# Designing a minibinder against a Bacteroidota outer membrane protein

The target is an outer membrane protein beta-barrel domain-containing protein from Bacteroidota.

Target sequence: MKKLVLAAVMMLSTVATFAQHEEGSLTIQPRVGVNIANLTKNDGGKVRLGLAAGAELEYQVMDILSVSAGAMYSMQGAKKSGETGKLDYINVPVMANVYVVKGLAVKLGLQPGFKINAKQTSPMGTQKVSDAKAVDLSIPVGLSYEFKNFVLDGRYNFGLTKVIKDFDYKNSVFQITAGYKFDI

Starting binder: DEIIELAIEIFMLMTKAPSLAIKIFEAKEDGDDEKDIEKLEDEAAETLEELTKTIIKLQKVAAENQ

Co-folded model of the target and the binder:
């Protein structure tokens, strides 16, 4: 633990930051892209490709730090044995962002997600997954590159909570989005 | 090019640190041996050190291309 704390302190004290946006700046960024979604401990399971779309607000709190909060429609879940498990959410990513060079931000946050749909689909039909939990919690980590006002964003969402009661499945989602920042 | 390679490496390192943090939490909850937990903590520290060095390297390369 002491080595880990020292490494974290050294990173924060030695990495220079880039002043991409003035302190007090506020932007809104509509975003659209794809999820490459799976579940942890889903042996023999395969990814579900899904849509991700929404918007984020970003506020530059200090020279070194911005915070963002968003609302994202997110198609998640996984495939297994010819069936598709669909777990669709409204996610609220709350991110801390640090620009390390012009246009490039490293990101870390906390993301509650609120269930919209939980379904299992096969050639034989669609079944509702009644034991799916209403609330998901994950840790997103990512990078974004901003060129002019366009943003390319890649995130990995580490699921922290079980998605179905009594099963150890947690969300594991890679997300790539493109967006456009509007200064407000 | 070198900036893109460094950015990919930074992303990979950023995913590794939380993965190790989760493993450490689970190992403590399961009552695993303290030496095994310390090994995971050392690996997490090494990951953060490598992340720091890689970010600094990216910053230097970006400055040289100005």
């Amino acid at each position: 633990m002491k080595k880990l704390v020292l490494a974290a302190v050294m990173m924060l004290s030695t990495v220079a930051t880039f002043a991409q946006h003035e302190e007090g700046s506020l932007t809104i960024q509509p975003r659209v892209g794809v999820n490459i979604a799976n579940l942890t401990k889903n042996d023999g399971g395969k990814v579900r490709l899904g849509l991700a779309a929404g918007a984020e607000l970003e506020y530059q709190v200090m020279d070194i730090l911005s915070v963002s909060a968003g609302a994202m429609y997110s198609m998640q879940g996984a495939k297994k044995s010819g069936e598709t498990g669909k777990l669709d959410y409204i996610n609220v990513p709350v991110m801390a962002n640090v620009y390390v060079v012009k246009g490039l931000a490293v990101k870390l946050g906390l993301q509650p997600g609120f269930k919209i749909n939980a379904k299992q689909t096969s050639p034989m039909g669609t079944q509702k997954v009644s034991d799916a939990k209403a609330v998901d919690l994950s840790i997103p980590v990512g990078l974004s590159y901003e060129f002019k006002n366009f943003v390319l964003d890649g995130r990995y969402n580490f699921g922290l909570t079980k998605v179905i009661k009594d099963f150890d499945y947690k969300n594991s989602v890679f997300q790539i989005t493109a967006g456009y920042k509007f200064d407000i | 090019d070198e900036i893109i390679e460094l950015a990919i490496e930074i992303f990979m390192l950023m995913t590794k640190a939380p993965s190790l943090a989760i493993k450490i939490f689970e190992a403590k909850e399961d009552g695993d041996d303290e030496k095994d937990i310390e090994k995971l903590e050392d690996e997490a520290a090494e990951t953060l050190e490598e992340l720091t060095k890689t970010i600094i390297k990216l910053q230097k390369v970006a400055a040289e291309n100005q």

All structures and binding outcomes here are computed predictions, and none comes from an experiment.

1. What happens with T15Y, in the binder's first helix? The candidate comes out ahead in the prediction and becomes the incumbent. Threonine and tyrosine both rest against the target's strand residues Y156 and F158, but a ring probably covers these aromatic neighbours better. Binder E26 also gains a salt bridge to target K170.

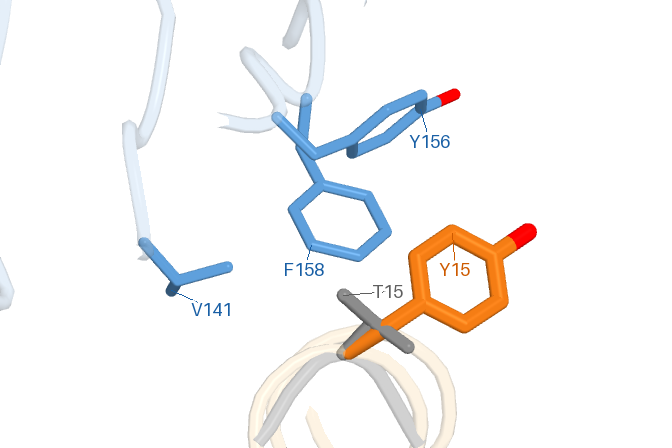
T15Y beside target V141, Y156 and F158, with the old side chain gray, the new one orange and target residues blue. Each close-up shows one of several predicted models, with close polar atoms joined by dashes; some don't hold up in repeat predictions, and the text doesn't count them.

2. How does M14I fare, one position earlier? The modelled interaction is about as strong as before, so methionine stays. The shorter, branched isoleucine keeps target G142 and L143 but no longer reaches V106 and K107. New contacts, from binder P18 to target V141 and binder L48 to target M11, may make up the difference.

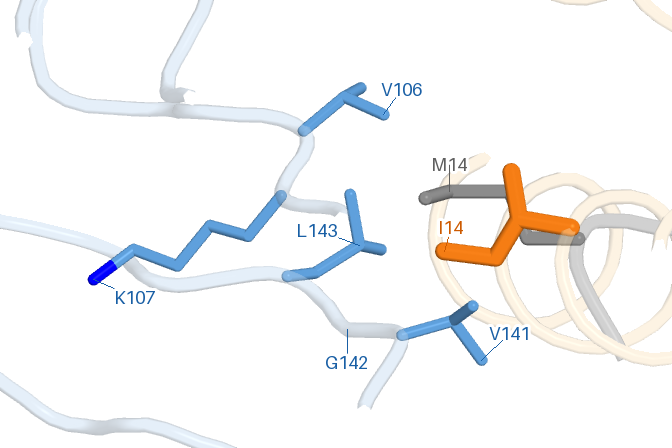
M14I with target V106, K107, G142 and L143.

3. What does F11M do in the same helix? It is heavily disfavored by the calculation. Phenylalanine lies against target G142, L143, R155 and F174, whereas the methionine candidate cannot be placed on the target with confidence. Glycine has no side chain, so a flat ring may fill the space over G142 in a way that flexible methionine cannot.

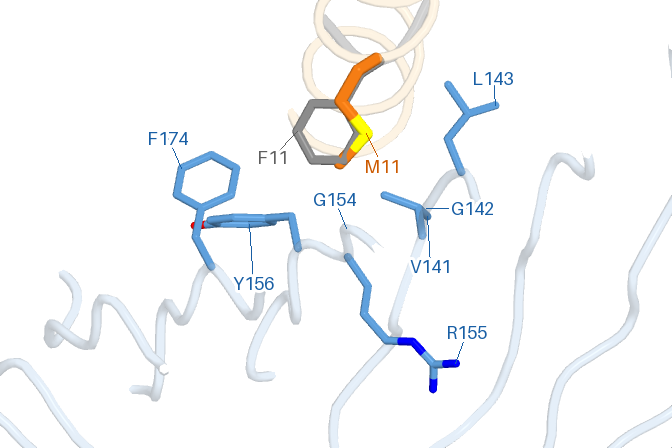
F11M with target G142, L143, R155 and F174.

4. And E26I, farther along the first helix? The modelled interaction gets much weaker. Glutamate pairs with target K170, and with isoleucine no reliable bound arrangement emerges. Losing the charge pair is a plausible cause, although the starting design manages without that bridge.

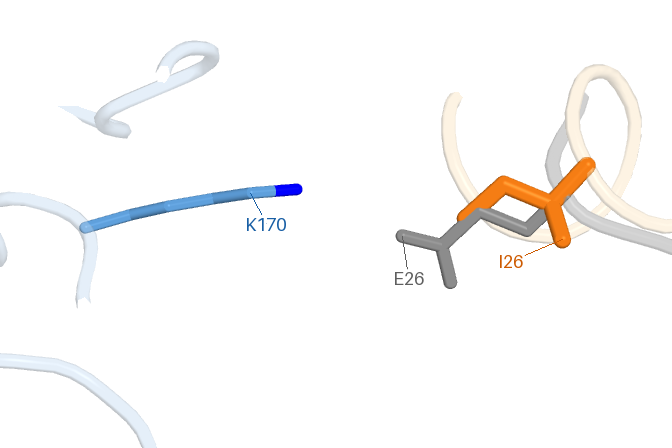
E26I beside target K170.

5. What if P18T and I24T enter the first helix together? This candidate comes out far ahead in the prediction, and both changes are carried forward. Position 18 touches target F158 before and after, while position 24 has no steady partner in either form. Binder M14 and I22 gain target V141 and I139 respectively, while binder I10, F11 and M14 let go of target L143, R155 and G142 respectively. Removing a proline may let the helix settle better, but neither change is tested alone.

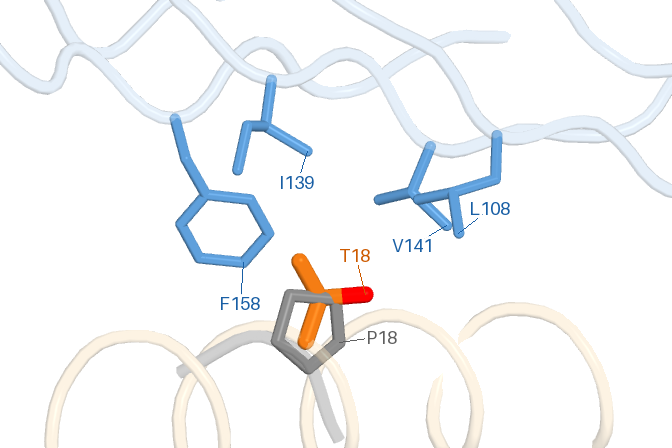
P18T with target L108, I139, V141 and F158.

6. Where does F11N leave the design? It falls far behind the incumbent in the prediction. Asparagine retains target L143 but loses G142 and F174, and added contacts from binder I10 and M14 do not compensate. With both a polar amide and a hydrophobic chain faring badly here, the ring itself seems to matter.

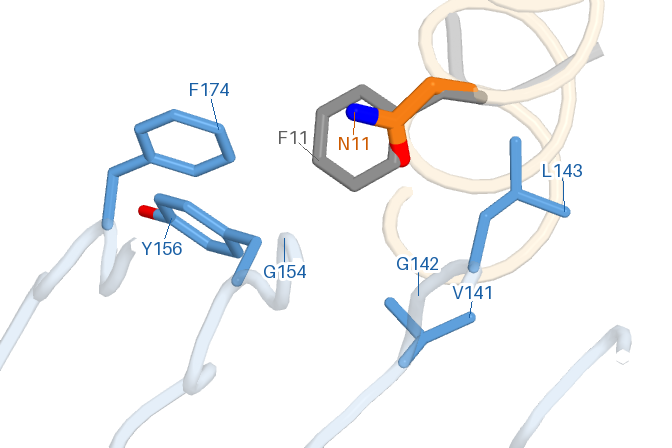
F11N with target G142, L143 and F174.

7. What comes of A7V, early in the first helix? The modelled interaction gets weaker. Alanine only grazes target L143, and valine only grazes L104 and L143, while binder M14 gains target L143. The contacts do not explain the decline; valine's lower preference for helices may contribute.

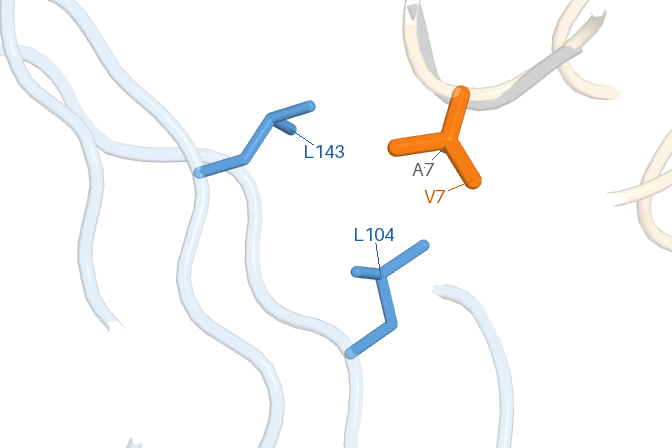
A7V near target L104 and L143.

8. Turning to the second helix, what do A44Y and E49Q bring? The prediction is essentially unchanged, and the incumbent stays. Tyrosine turns a glancing touch on target L4 into real packing, and position 49 still just brushes target A7. Binder E41, A45 and L48 lose target M1, L4 and A8 respectively, which may cancel the gain.

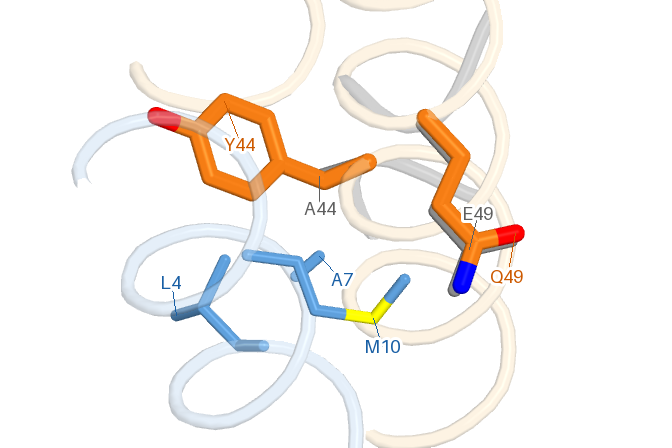
A44Y and E49Q with target L4, A7 and M10.

9. How about E49D with Q59K, also in the second helix? The calculation strongly disfavors the pair. Aspartate loses the faint touch on target A7. Binder Q59 lies against target A16 and V101 and hydrogen-bonds to the backbones of A16 and V100; lysine keeps V100 and V101 but trades A16 for packing on V15 and a hydrogen bond to T17. Binder T52 and I56 also gain target T14. The lost backbone bond or aspartate's poor fit in helices could outweigh these gains.

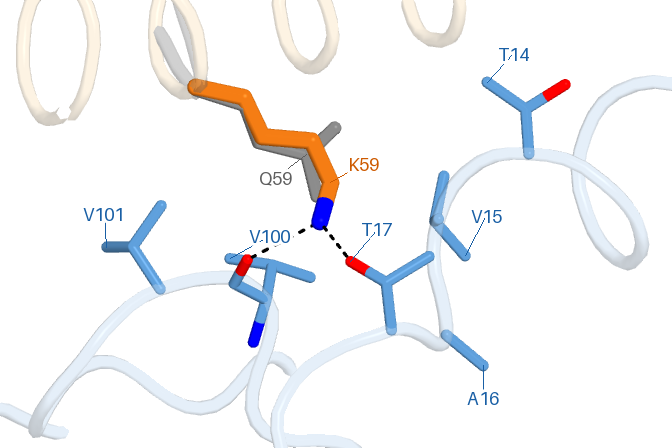
Q59K with target V15, A16, T17, V100 and V101.

10. Does S19D, a new charge in the first helix, make a difference? The candidate comes out level in the prediction and is not kept. Serine and aspartate both sit against target F158, suggesting that this contact does not depend on the hydroxyl.

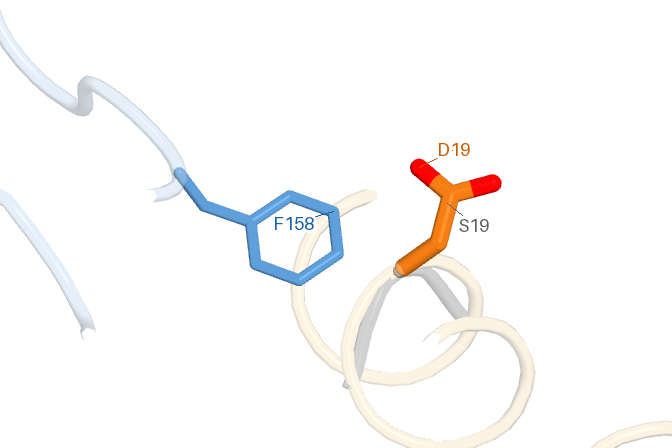
S19D beside target F158.

11. What follows from T18F and E41T, one in each helix? The modelled interaction becomes far weaker. Phenylalanine adds target L108 and V141 to F158, and threonine preserves glutamate's packing and backbone hydrogen bond with target M1. Binder F11 gains target R155 and binder L48 gains target L4, but binder I22 loses target I139 and L160. The bulky ring may hold I22 away, though E41T could share the blame.

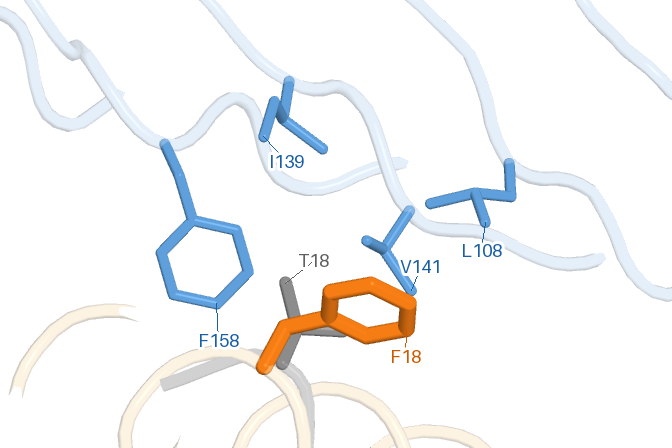
T18F with target L108, I139, V141 and F158.

12. Suppose Y15A shrinks one side chain while A45R enlarges another? The candidate comes out behind in the prediction. Alanine at 15 keeps target F158 but loses Y156. Arginine merely skims target L4, where alanine fitted against K3 and L4, and binder E41 and L48 lose their packing on target M1 and A8. Either the missing ring or a long positive side chain near target K3 could be responsible.

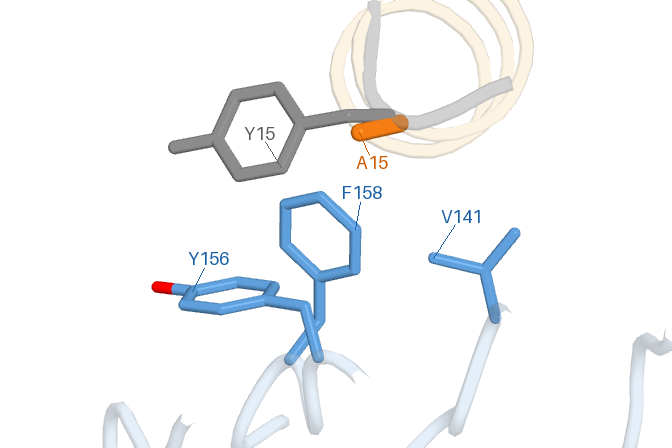
Y15A with target V141, Y156 and F158.

13. What is the effect of L48G, midway along the second helix? It is disfavored by the calculation. Leucine nestles against A7 and A8 of the target's helix, while glycine makes no lasting contact. Binder A45 and I55 also lose target L4 and V15, and binder Q59 loses its bond to the target's A16 backbone, so glycine may loosen the helix well beyond its own position.

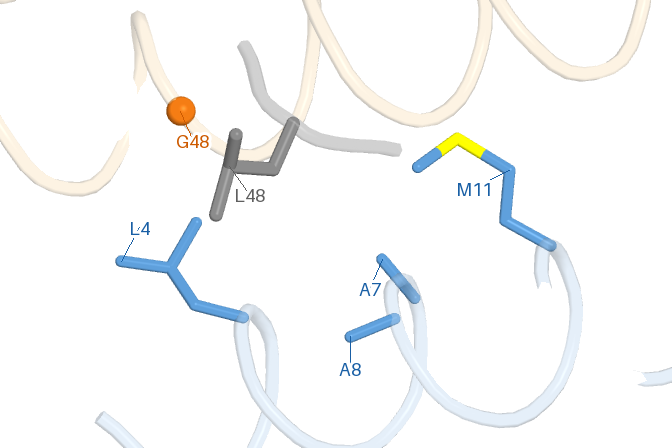
L48G with target L4, A7, A8 and M11.

14. What happens when Y15F removes just a hydroxyl? The modelled interaction holds steady, and the incumbent keeps tyrosine. Both rings meet target Y156 and F158, which suggests that the earlier gain over threonine comes from the aromatic ring.

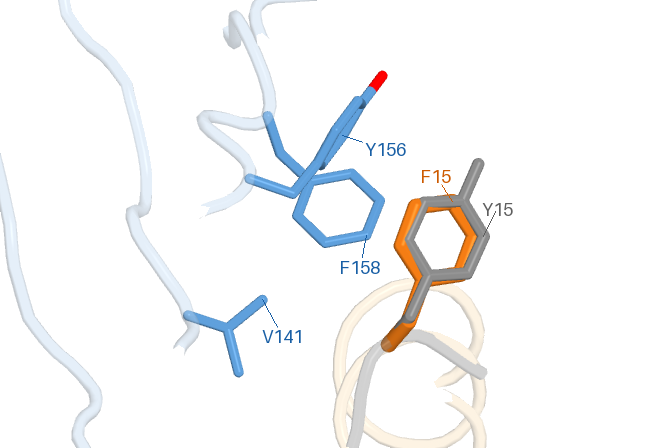
Y15F with target V141, Y156 and F158.

15. How do I3E, near the binder's N-terminus, and A45V fare together? The calculation favors them, making this the new incumbent. Position 3 has no steady target contact either way. Valine keeps target K3 and L4 and adds A7; binder T24 and K28 now reach target M1, and binder E38 forms a salt bridge with target K3. A modest hydrophobic enlargement seems to suit this site, although I3E may help indirectly.

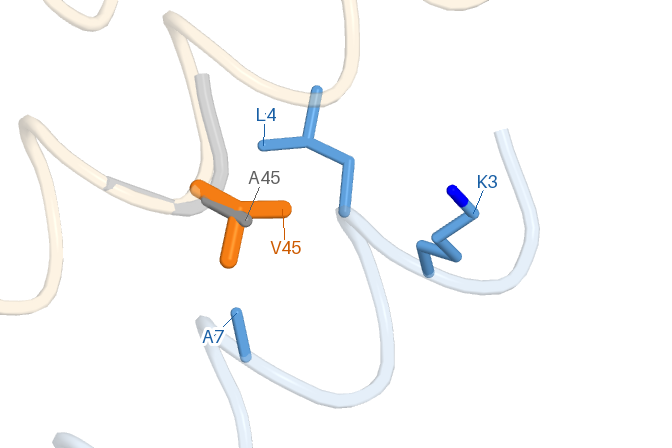
A45V with target K3, L4 and A7.

16. And I10V with A21L, both in the first helix? The candidate lands far behind in the prediction. Position 10 remains at the fringe of target V106 and L143. Alanine at 21 brushes target M1 and L4, whereas leucine presses on L4. Binder F25 gains target M1, but binder T24 and E41 lose their packing there, and E41 loses its bond to the target's K3 backbone. Leucine may crowd the target's N-terminus, though its effect cannot be separated from that of I10V.

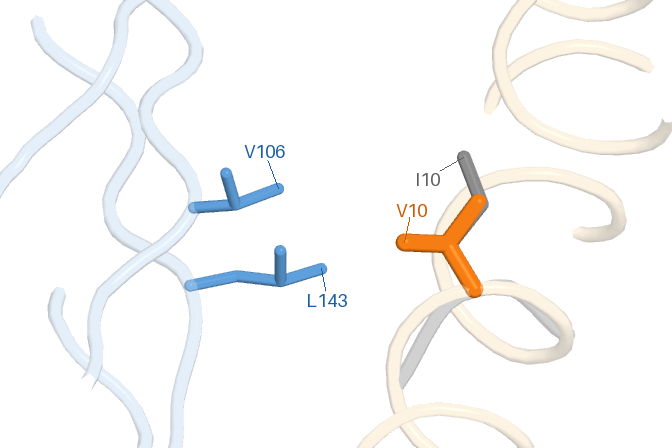
I10V near target V106 and L143.

The best design is candidate 15, which carries I3E, T15Y, P18T, I24T and A45V. It comes out far ahead of the start in the prediction, with a confidently modelled interface.

Final binder: DEEIELAIEIFMLMYKATSLAIKTFEAKEDGDDEKDIEKLEDEAVETLEELTKTIIKLQKVAAENQ

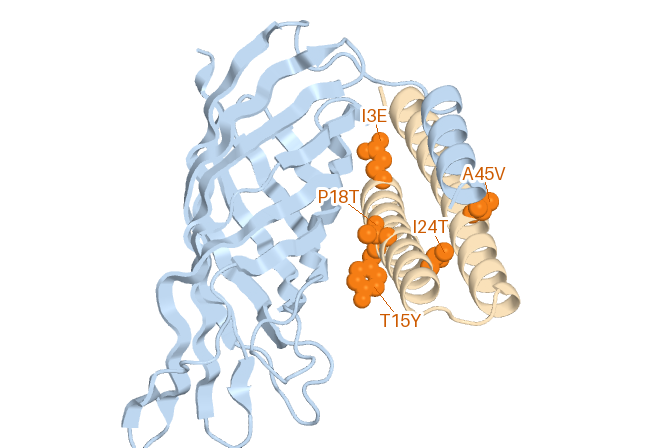
The whole final complex, with the target pale blue, the binder pale orange and the side chains that differ from the start as orange spheres.

What, then, does this target want from a binder? Along the first helix, the predictions favor phenylalanine at 11 over target G142, L143 and F174, and tyrosine or phenylalanine at 15 against target Y156 and F158. Hydrophobic M14 and I22 extend this binder surface, and glutamate at 26 pairs with target K170. Threonine at 18 is favored over proline or phenylalanine, though only on the evidence of paired changes.

Along the second helix, the predictions favor leucine at 48 and probably a compact valine at 45 against the target's helix. In the best model, binder E38 and D42 pair with target K3, binder E41 bonds to the target's N-terminal backbone, and binder Q59 links the backbones of target A16 and V100. Binder L51, I55 and L58 add hydrophobic cover for target M11, V15, V100 and V101.

The calculation disfavors removing the ring at 11, putting isoleucine at 26, valine at 7 or glycine at 48. Bulk at 18 or 21, arginine at 45 and lysine at 59 are also suspect, although each appears only alongside another change.